Minibinder variants against a Leptospira leucine-rich repeat protein

Target, the Leptospira leucine-rich repeat protein: MKTKSITILIICLAGYMGIFAEKSLKEKAYEYYSSISPEFKKYNLDMEPEKIESLRMKEMTDEGMQYLAVFPNLETLNLSDSKITDEGLKQISTLPKLESLSLIRTKITNKGIEYISKSKTITRMHLDEIQTIDDGCIPHLLKMKQLTTLELSGTDISEQGLKRLRKGLKAQVTTQ

Starting binder, 63 residues: MREVIRMVMDALDRGDPVEAVDIVAPEHWRRVKDPDLTPEEKDEVFAALWYLVADARRAQKAQ

In silico complex, binder last:
Amino acid sequence: MKTKSITILIICLAGYMGIFAEKSLKEKAYEYYSSISPEFKKYNLDMEPEKIESLRMKEMTDEGMQYLAVFPNLETLNLSDSKITDEGLKQISTLPKLESLSLIRTKITNKGIEYISKSKTITRMHLDEIQTIDDGCIPHLLKMKQLTTLELSGTDISEQGLKRLRKGLKAQVTTQ
Amino acid sequence: MREVIRMVMDALDRGDPVEAVDIVAPEHWRRVKDPDLTPEEKDEVFAALWYLVADARRAQKAQ
Repeated sequence: MKTKSITILIICLAGYMGIFAEKSLKEKAYEYYSSISPEFKKYNLDMEPEKIESLRMKEMTDEGMQYLAVFPNLETLNLSDSKITDEGLKQISTLPKLESLSLIRTKITNKGIEYISKSKTITRMHLDEIQTIDDGCIPHLLKMKQLTTLELSGTDISEQGLKRLRKGLKAQVTTQ
Repeated sequence: MREVIRMVMDALDRGDPVEAVDIVAPEHWRRVKDPDLTPEEKDEVFAALWYLVADARRAQKAQ
């Protein structure tokens, strides 16, 4: 039996419990984002959460999406080239001021578009080069009547699907 | 790259950060080519411009 090992564990747990008990959601978010993103450390770490209105993070994860709630004034979110999945996108509709979302070259699917479509604030969306979305996303996109810009270059959406979008939305629907 | 930097700085000098937002838009940026920069160096410049524009927009709203 290793009594000194148990004593060290108790001391470590007490220290960790005290630290975690005192950490706010902001502190947890900033620790997490700093651990995954050199860019966050460089540009965002010293900013109060209320001042962060634009955020880009190619290192974003589904876990990290849960921390975006600490940014009450987030308007522009660029997650292009990230490894997020449809699951991470469930958080999008909870962001109260999000206006612009970029997911260029991600692997999300039509299901992710369904989650995003619950947002009533997004007016500009960049979905370029997402080959895992197709016409199955069109009913979801049509719910987003507030869109002004929708970029869909390099997706598997058909010409017929694009015609449906342009008829049903006021947005400028752009493909290359 | 120097031309993109100039365009952003000119828009900010005119007090038009909305125009600068379009210049740093992700879809526009992916089409910018520069034979002297690696993809990583290009991304670093883009990040700097992105946050410069973000700072300018925030300052404009605070008046």

The site is a face of strands bordered by helices and charged loops. Binder helix 3 lies across it, with W50 on the strands and Y51 against target E39, Y43, N44 and R56. Binder D43, R57 and K61 make salt bridges, while helix 2 passes near target I104 and R105. All structures and binding outcomes here are computed, not measured. Each mutant is made from and compared with the best design so far, called the reference.

1. The P26R/H28E mutant brings no predicted gain or loss. On binder helix 2, P26 only grazes target I104 and H28 has no steady partner, whereas R26 and E28 form salt bridges to target E151 and R56, respectively. The pose also shifts, and binder D43 loses a backbone hydrogen bond to target R56, which may offset the new bridges. The start remains the reference.

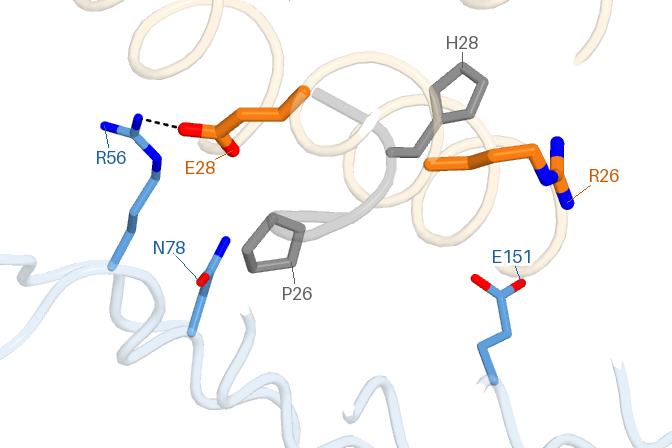
P26R/H28E with the old binder laid onto the new pose, old side chains gray, new ones orange, and target R56, N78 and E151 blue. In every panel, a dashed line is a polar contact in that particular model; only those that persist from model to model count as bonds in the text.

2. For P26R/W50F, predicted binding is improved, and this becomes the reference. R26 packs against target E151 and pairs with its charge. F50 covers the same patch as tryptophan, target S54, L55, R56, T76 and N78, with a smaller ring. Elsewhere, binder A25 meets target H126, and binder R57 gains target T76 and E99. Phenylalanine may let the helix seat better, but neither mutation is isolated.

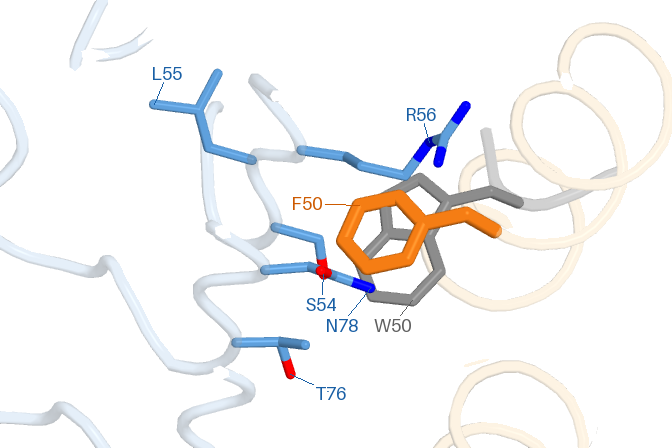
W50F against target S54, L55, R56, T76 and N78.

3. If the binder acquires R30Q/A54T, the complex is expected to be far less stable. R30 on helix 2 and A54 on helix 3 only brush target Q176 and S54, respectively, yet the mutant cannot be placed reliably. Those light contacts do not explain the loss.

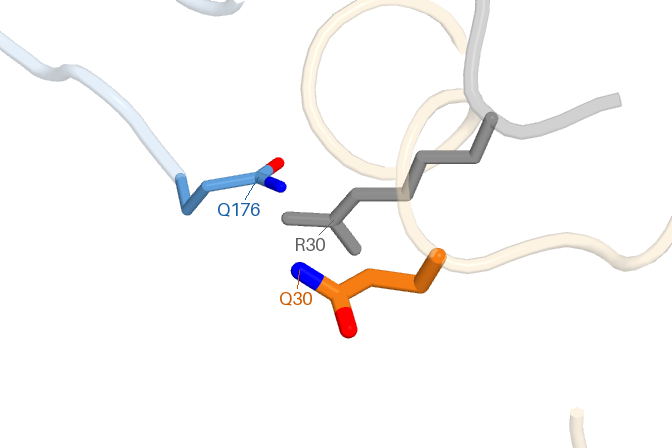
R30Q, overlaid on the reference pose, near target Q176.

4. With F50W/R57K, the prediction is far worse binding. The larger ring returns to the strand patch, and lysine replaces an arginine that bridges target E75 and E99 and hydrogen-bonds to T76. No dependable pose emerges. The start accommodates tryptophan, so a simple clash is an incomplete explanation, and this pair cannot apportion blame.

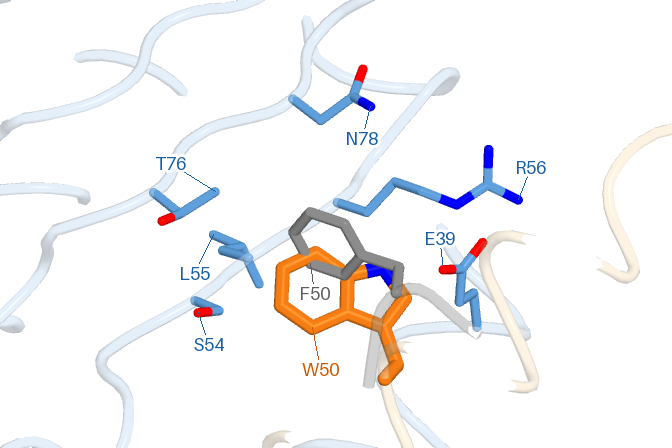
F50W, overlaid on the reference pose, near target S54, R56, T76 and N78.

5. In predicted binding, F50Y makes the binder far inferior to the reference. One added hydroxyl turns a ring seated on the target strands into a mutant with no convincing placement. Presumably the hydroxyl would be buried without a suitable hydrogen-bond partner, or would point where there is no room.

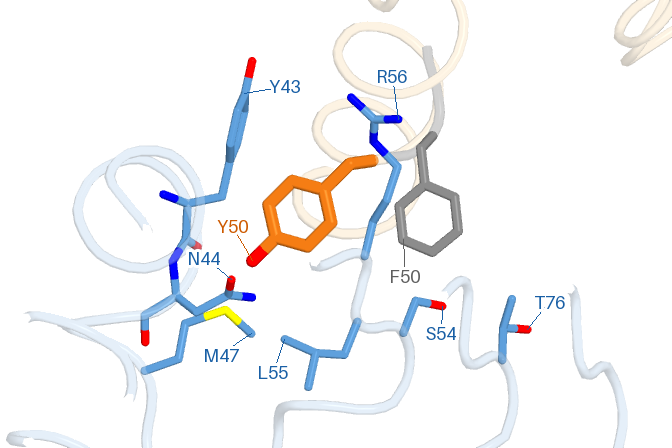
F50Y, overlaid on the reference pose, near target M47, S54, L55 and R56.

6. The short version for V18L/A48M is much worse predicted binding. Binder V18 on helix 2 skims target R124, and A48 on helix 3 skims target Y43. Both replacements are larger and might crowd the interface or disturb the binder's own packing, but the pose is too uncertain to tell.

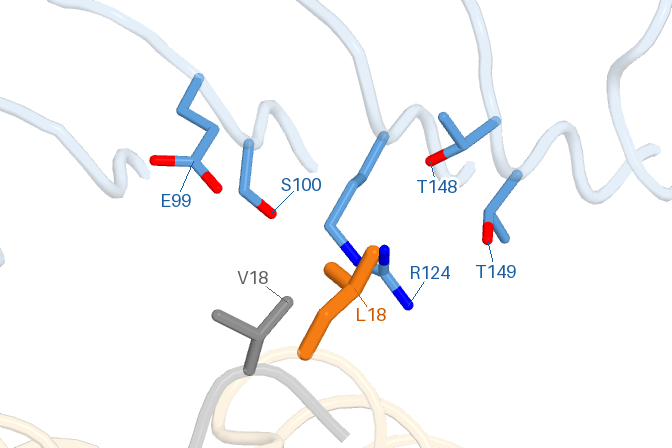
V18L, overlaid on the reference pose, near target E99, S100 and R124.

7. The H28D/Y51I mutant is one to drop, modelled as binding far worse. Binder H28 only grazes target R56, D81 and R105. Binder Y51, however, packs against target E39, Y43, N44 and R56, and hydrogen-bonds to N44 and the R56 backbone. Isoleucine has neither ring nor hydroxyl, making it the likelier reason the pose becomes unreliable, though H28D may contribute.

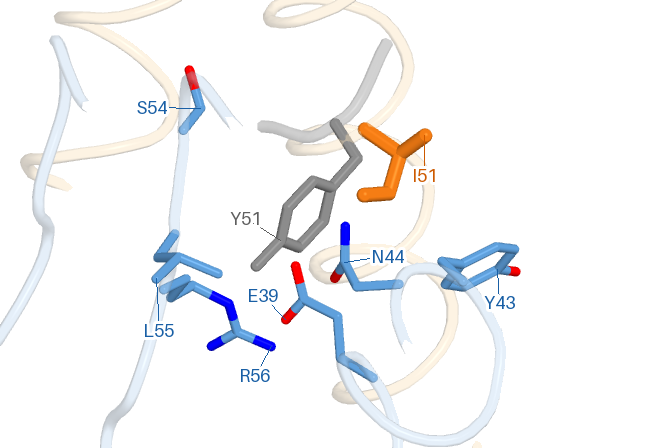
Y51I beside target E39, Y43, N44 and R56.

8. For A48M/K61N, computed binding is greatly weakened, with no trustworthy pose. K61, near the end of binder helix 3, bridges target E53 and E75, which a short, neutral asparagine cannot do. But A48M, next to target Y43, also appears in mutant 6, so either mutation could be responsible.

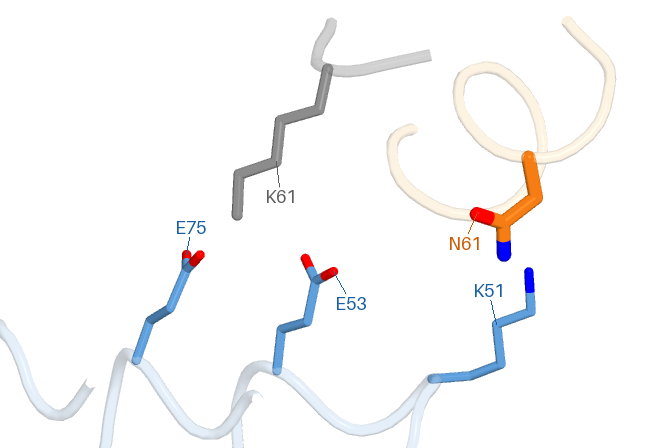
K61N, overlaid on the reference pose, near target K51, E53 and E75.

9. If the binder acquires H28E/W29G, the complex is predicted to be far more stable, and this becomes the reference. Where histidine made glancing contacts, E28 forms a salt bridge to target R56 and hydrogen-bonds to N78, despite the like charge of target D81 nearby. G29 gives up tryptophan's packing on target I104, D128 and S153, but both new residues make backbone hydrogen bonds with target R105. Binder R31 also settles against R105, while binder R26 loses its salt bridge. Removing the bulky ring may let helix 2 approach this loop more closely, although the gain belongs to the pair.

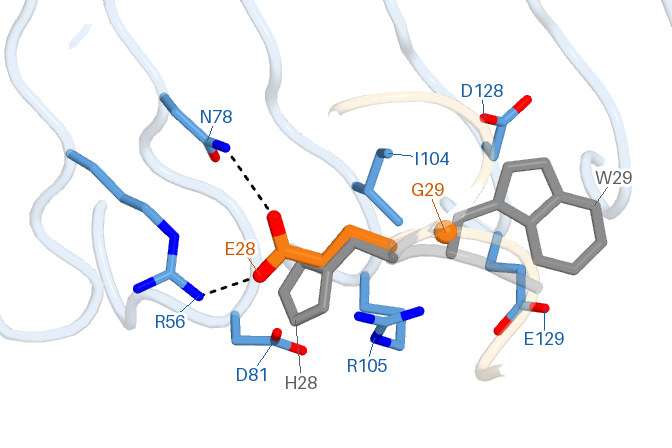
H28E/W29G among target R56, N78, D81, I104, R105 and D128.

10. With A25N, the prediction is about the same binding. Asparagine on helix 2 keeps alanine's contact with target H126 and adds a hydrogen bond to target N78. That bond may only repay the cost of stripping water from the amide. The reference stands.

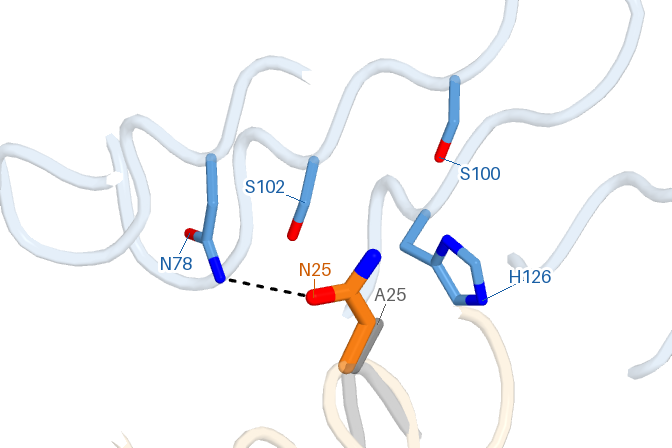
A25N beside target N78, S100, S102 and H126.

11. In modelled binding, A47F leaves the binder far inferior to the reference. The alanine methyl on helix 3 sits directly against target E39, and with phenylalanine no reliable pose is found. The gap is probably too narrow for a ring.

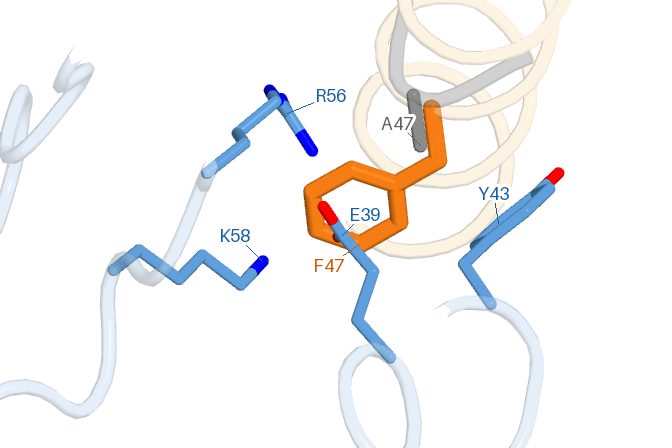
A47F, overlaid on the reference pose, near target E39, Y43, R56 and K58.

12. The short version for A25I is better predicted binding, making it the reference. Isoleucine keeps the contact with target H126 and reaches S102 as well. Binder D22 loses its packing on H126, and binder E28 its hydrogen bond to target N78. Filling this space with a branched nonpolar group apparently outweighs both losses, and achieves more than the similarly sized but polar asparagine.

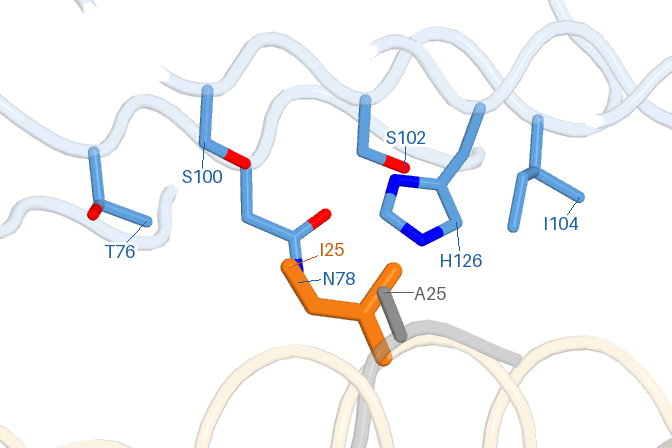
A25I beside target N78, S102, I104 and H126.

13. The Y51H mutant is dropped, with far worse predicted binding and no credible placement. Histidine is aromatic and can hydrogen-bond, but is probably too short to reach target N44 and the R56 backbone as tyrosine does. This single mutation supports the suspicion about Y51I in mutant 7.

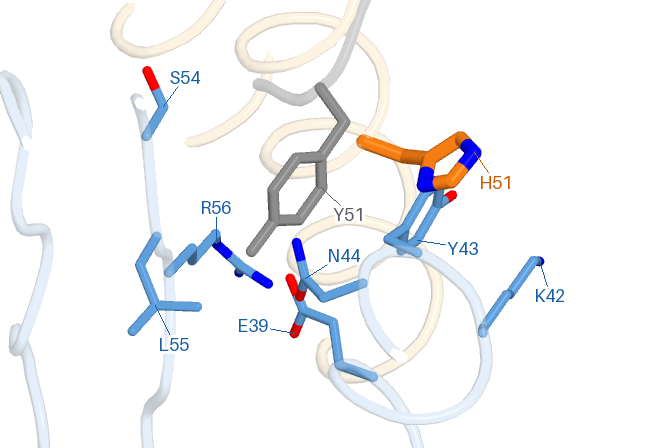
Y51H, overlaid on the reference pose, near target E39, Y43, N44 and R56.

14. For R57K, computed binding is essentially unchanged, and the reference keeps arginine. Lysine preserves the salt bridges to target E75 and E99, suggesting that positive charge is what counts. This points toward F50W as the trouble in mutant 4, although the reference was different then.

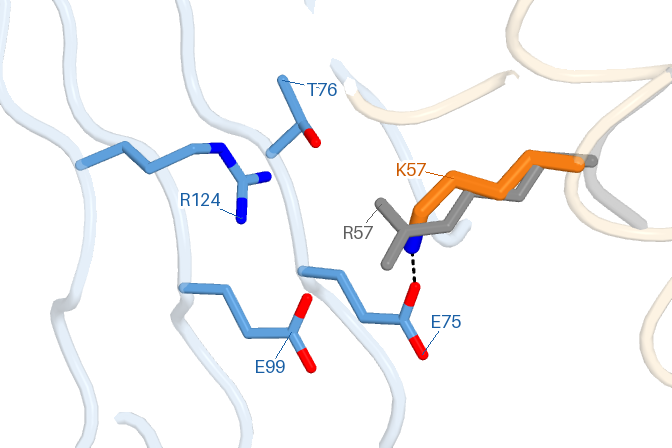
R57K beside target E75, T76, E99 and R124.

15. If the binder acquires V21M/K33E, the complex is expected to be about as stable as before. M21 on helix 2 packs against target T76, which valine only brushes, while loop position 33 has no steady partner with either charge. Binder E28 gains a salt bridge to target K58, but binder I25 loses target S102, perhaps an even trade. Neither mutation is kept.

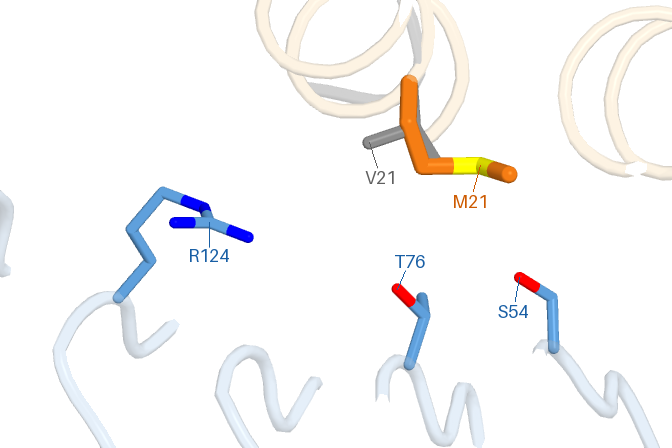
V21M beside target S54, T76 and R124.

16. With E44L/F50A, the prediction is far worse binding and an unresolved pose. Binder E44 on helix 3 hardly meets target Y43, whereas F50A removes the ring covering the central strand patch. That lost packing is the more plausible cause, though it is not tested alone.

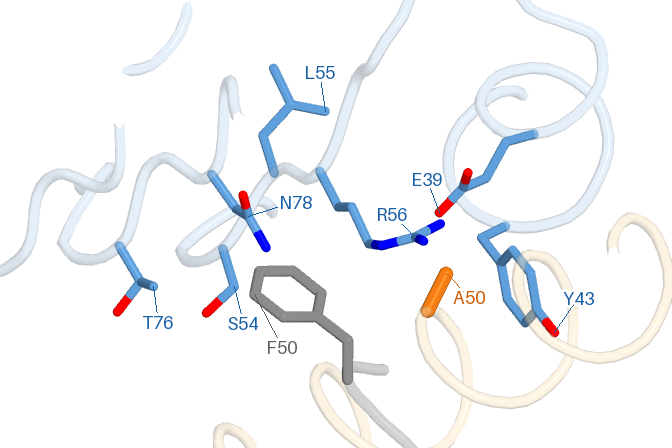
F50A, overlaid on the reference pose, near target S54, L55, R56, T76 and N78.

The best design overall is mutant 12, carrying A25I/P26R/H28E/W29G/W50F and predicted to bind far better than the start: MREVIRMVMDALDRGDPVEAVDIVIREEGRRVKDPDLTPEEKDEVFAALFYLVADARRAQKAQ

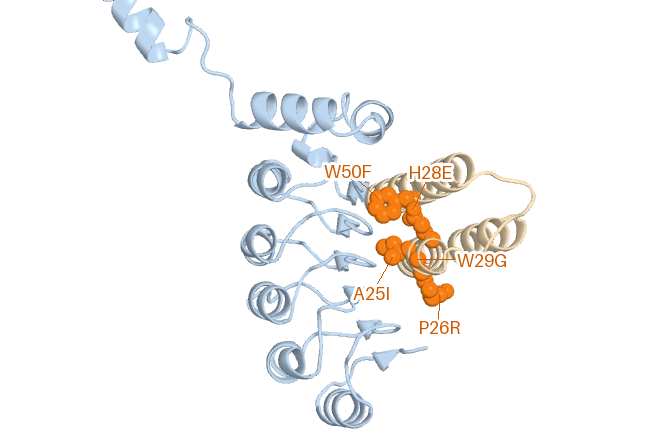
The final complex, with the target pale blue, the binder pale orange and side chains that differ from the start as orange spheres.

The predictions favor a binder anchored by two aromatics on helix 3: phenylalanine at 50 over the target strands, and tyrosine at 51 hydrogen-bonded to target N44 and the R56 backbone. Complementary charges flank them, with binder D43 facing target R56 and K58, and positive side chains at 57 and 61 facing target E53, E75 and E99. Arginine or lysine serves at 57.

On helix 2, they favor isoleucine at 25 against target S102 and H126, and glutamate at 28 together with glycine at 29, engaging target R56 and R105. Arginine at 26 rests on target E151, though its separate contribution is unknown.

They disfavor tyrosine at binder position 50, a shorter side chain at 51 and a bulky ring at 47. Alanine at 50 and methionine at 48 are also suspect, though seen only in double mutants. An extra hydrogen bond or salt bridge does not by itself ensure better predicted binding.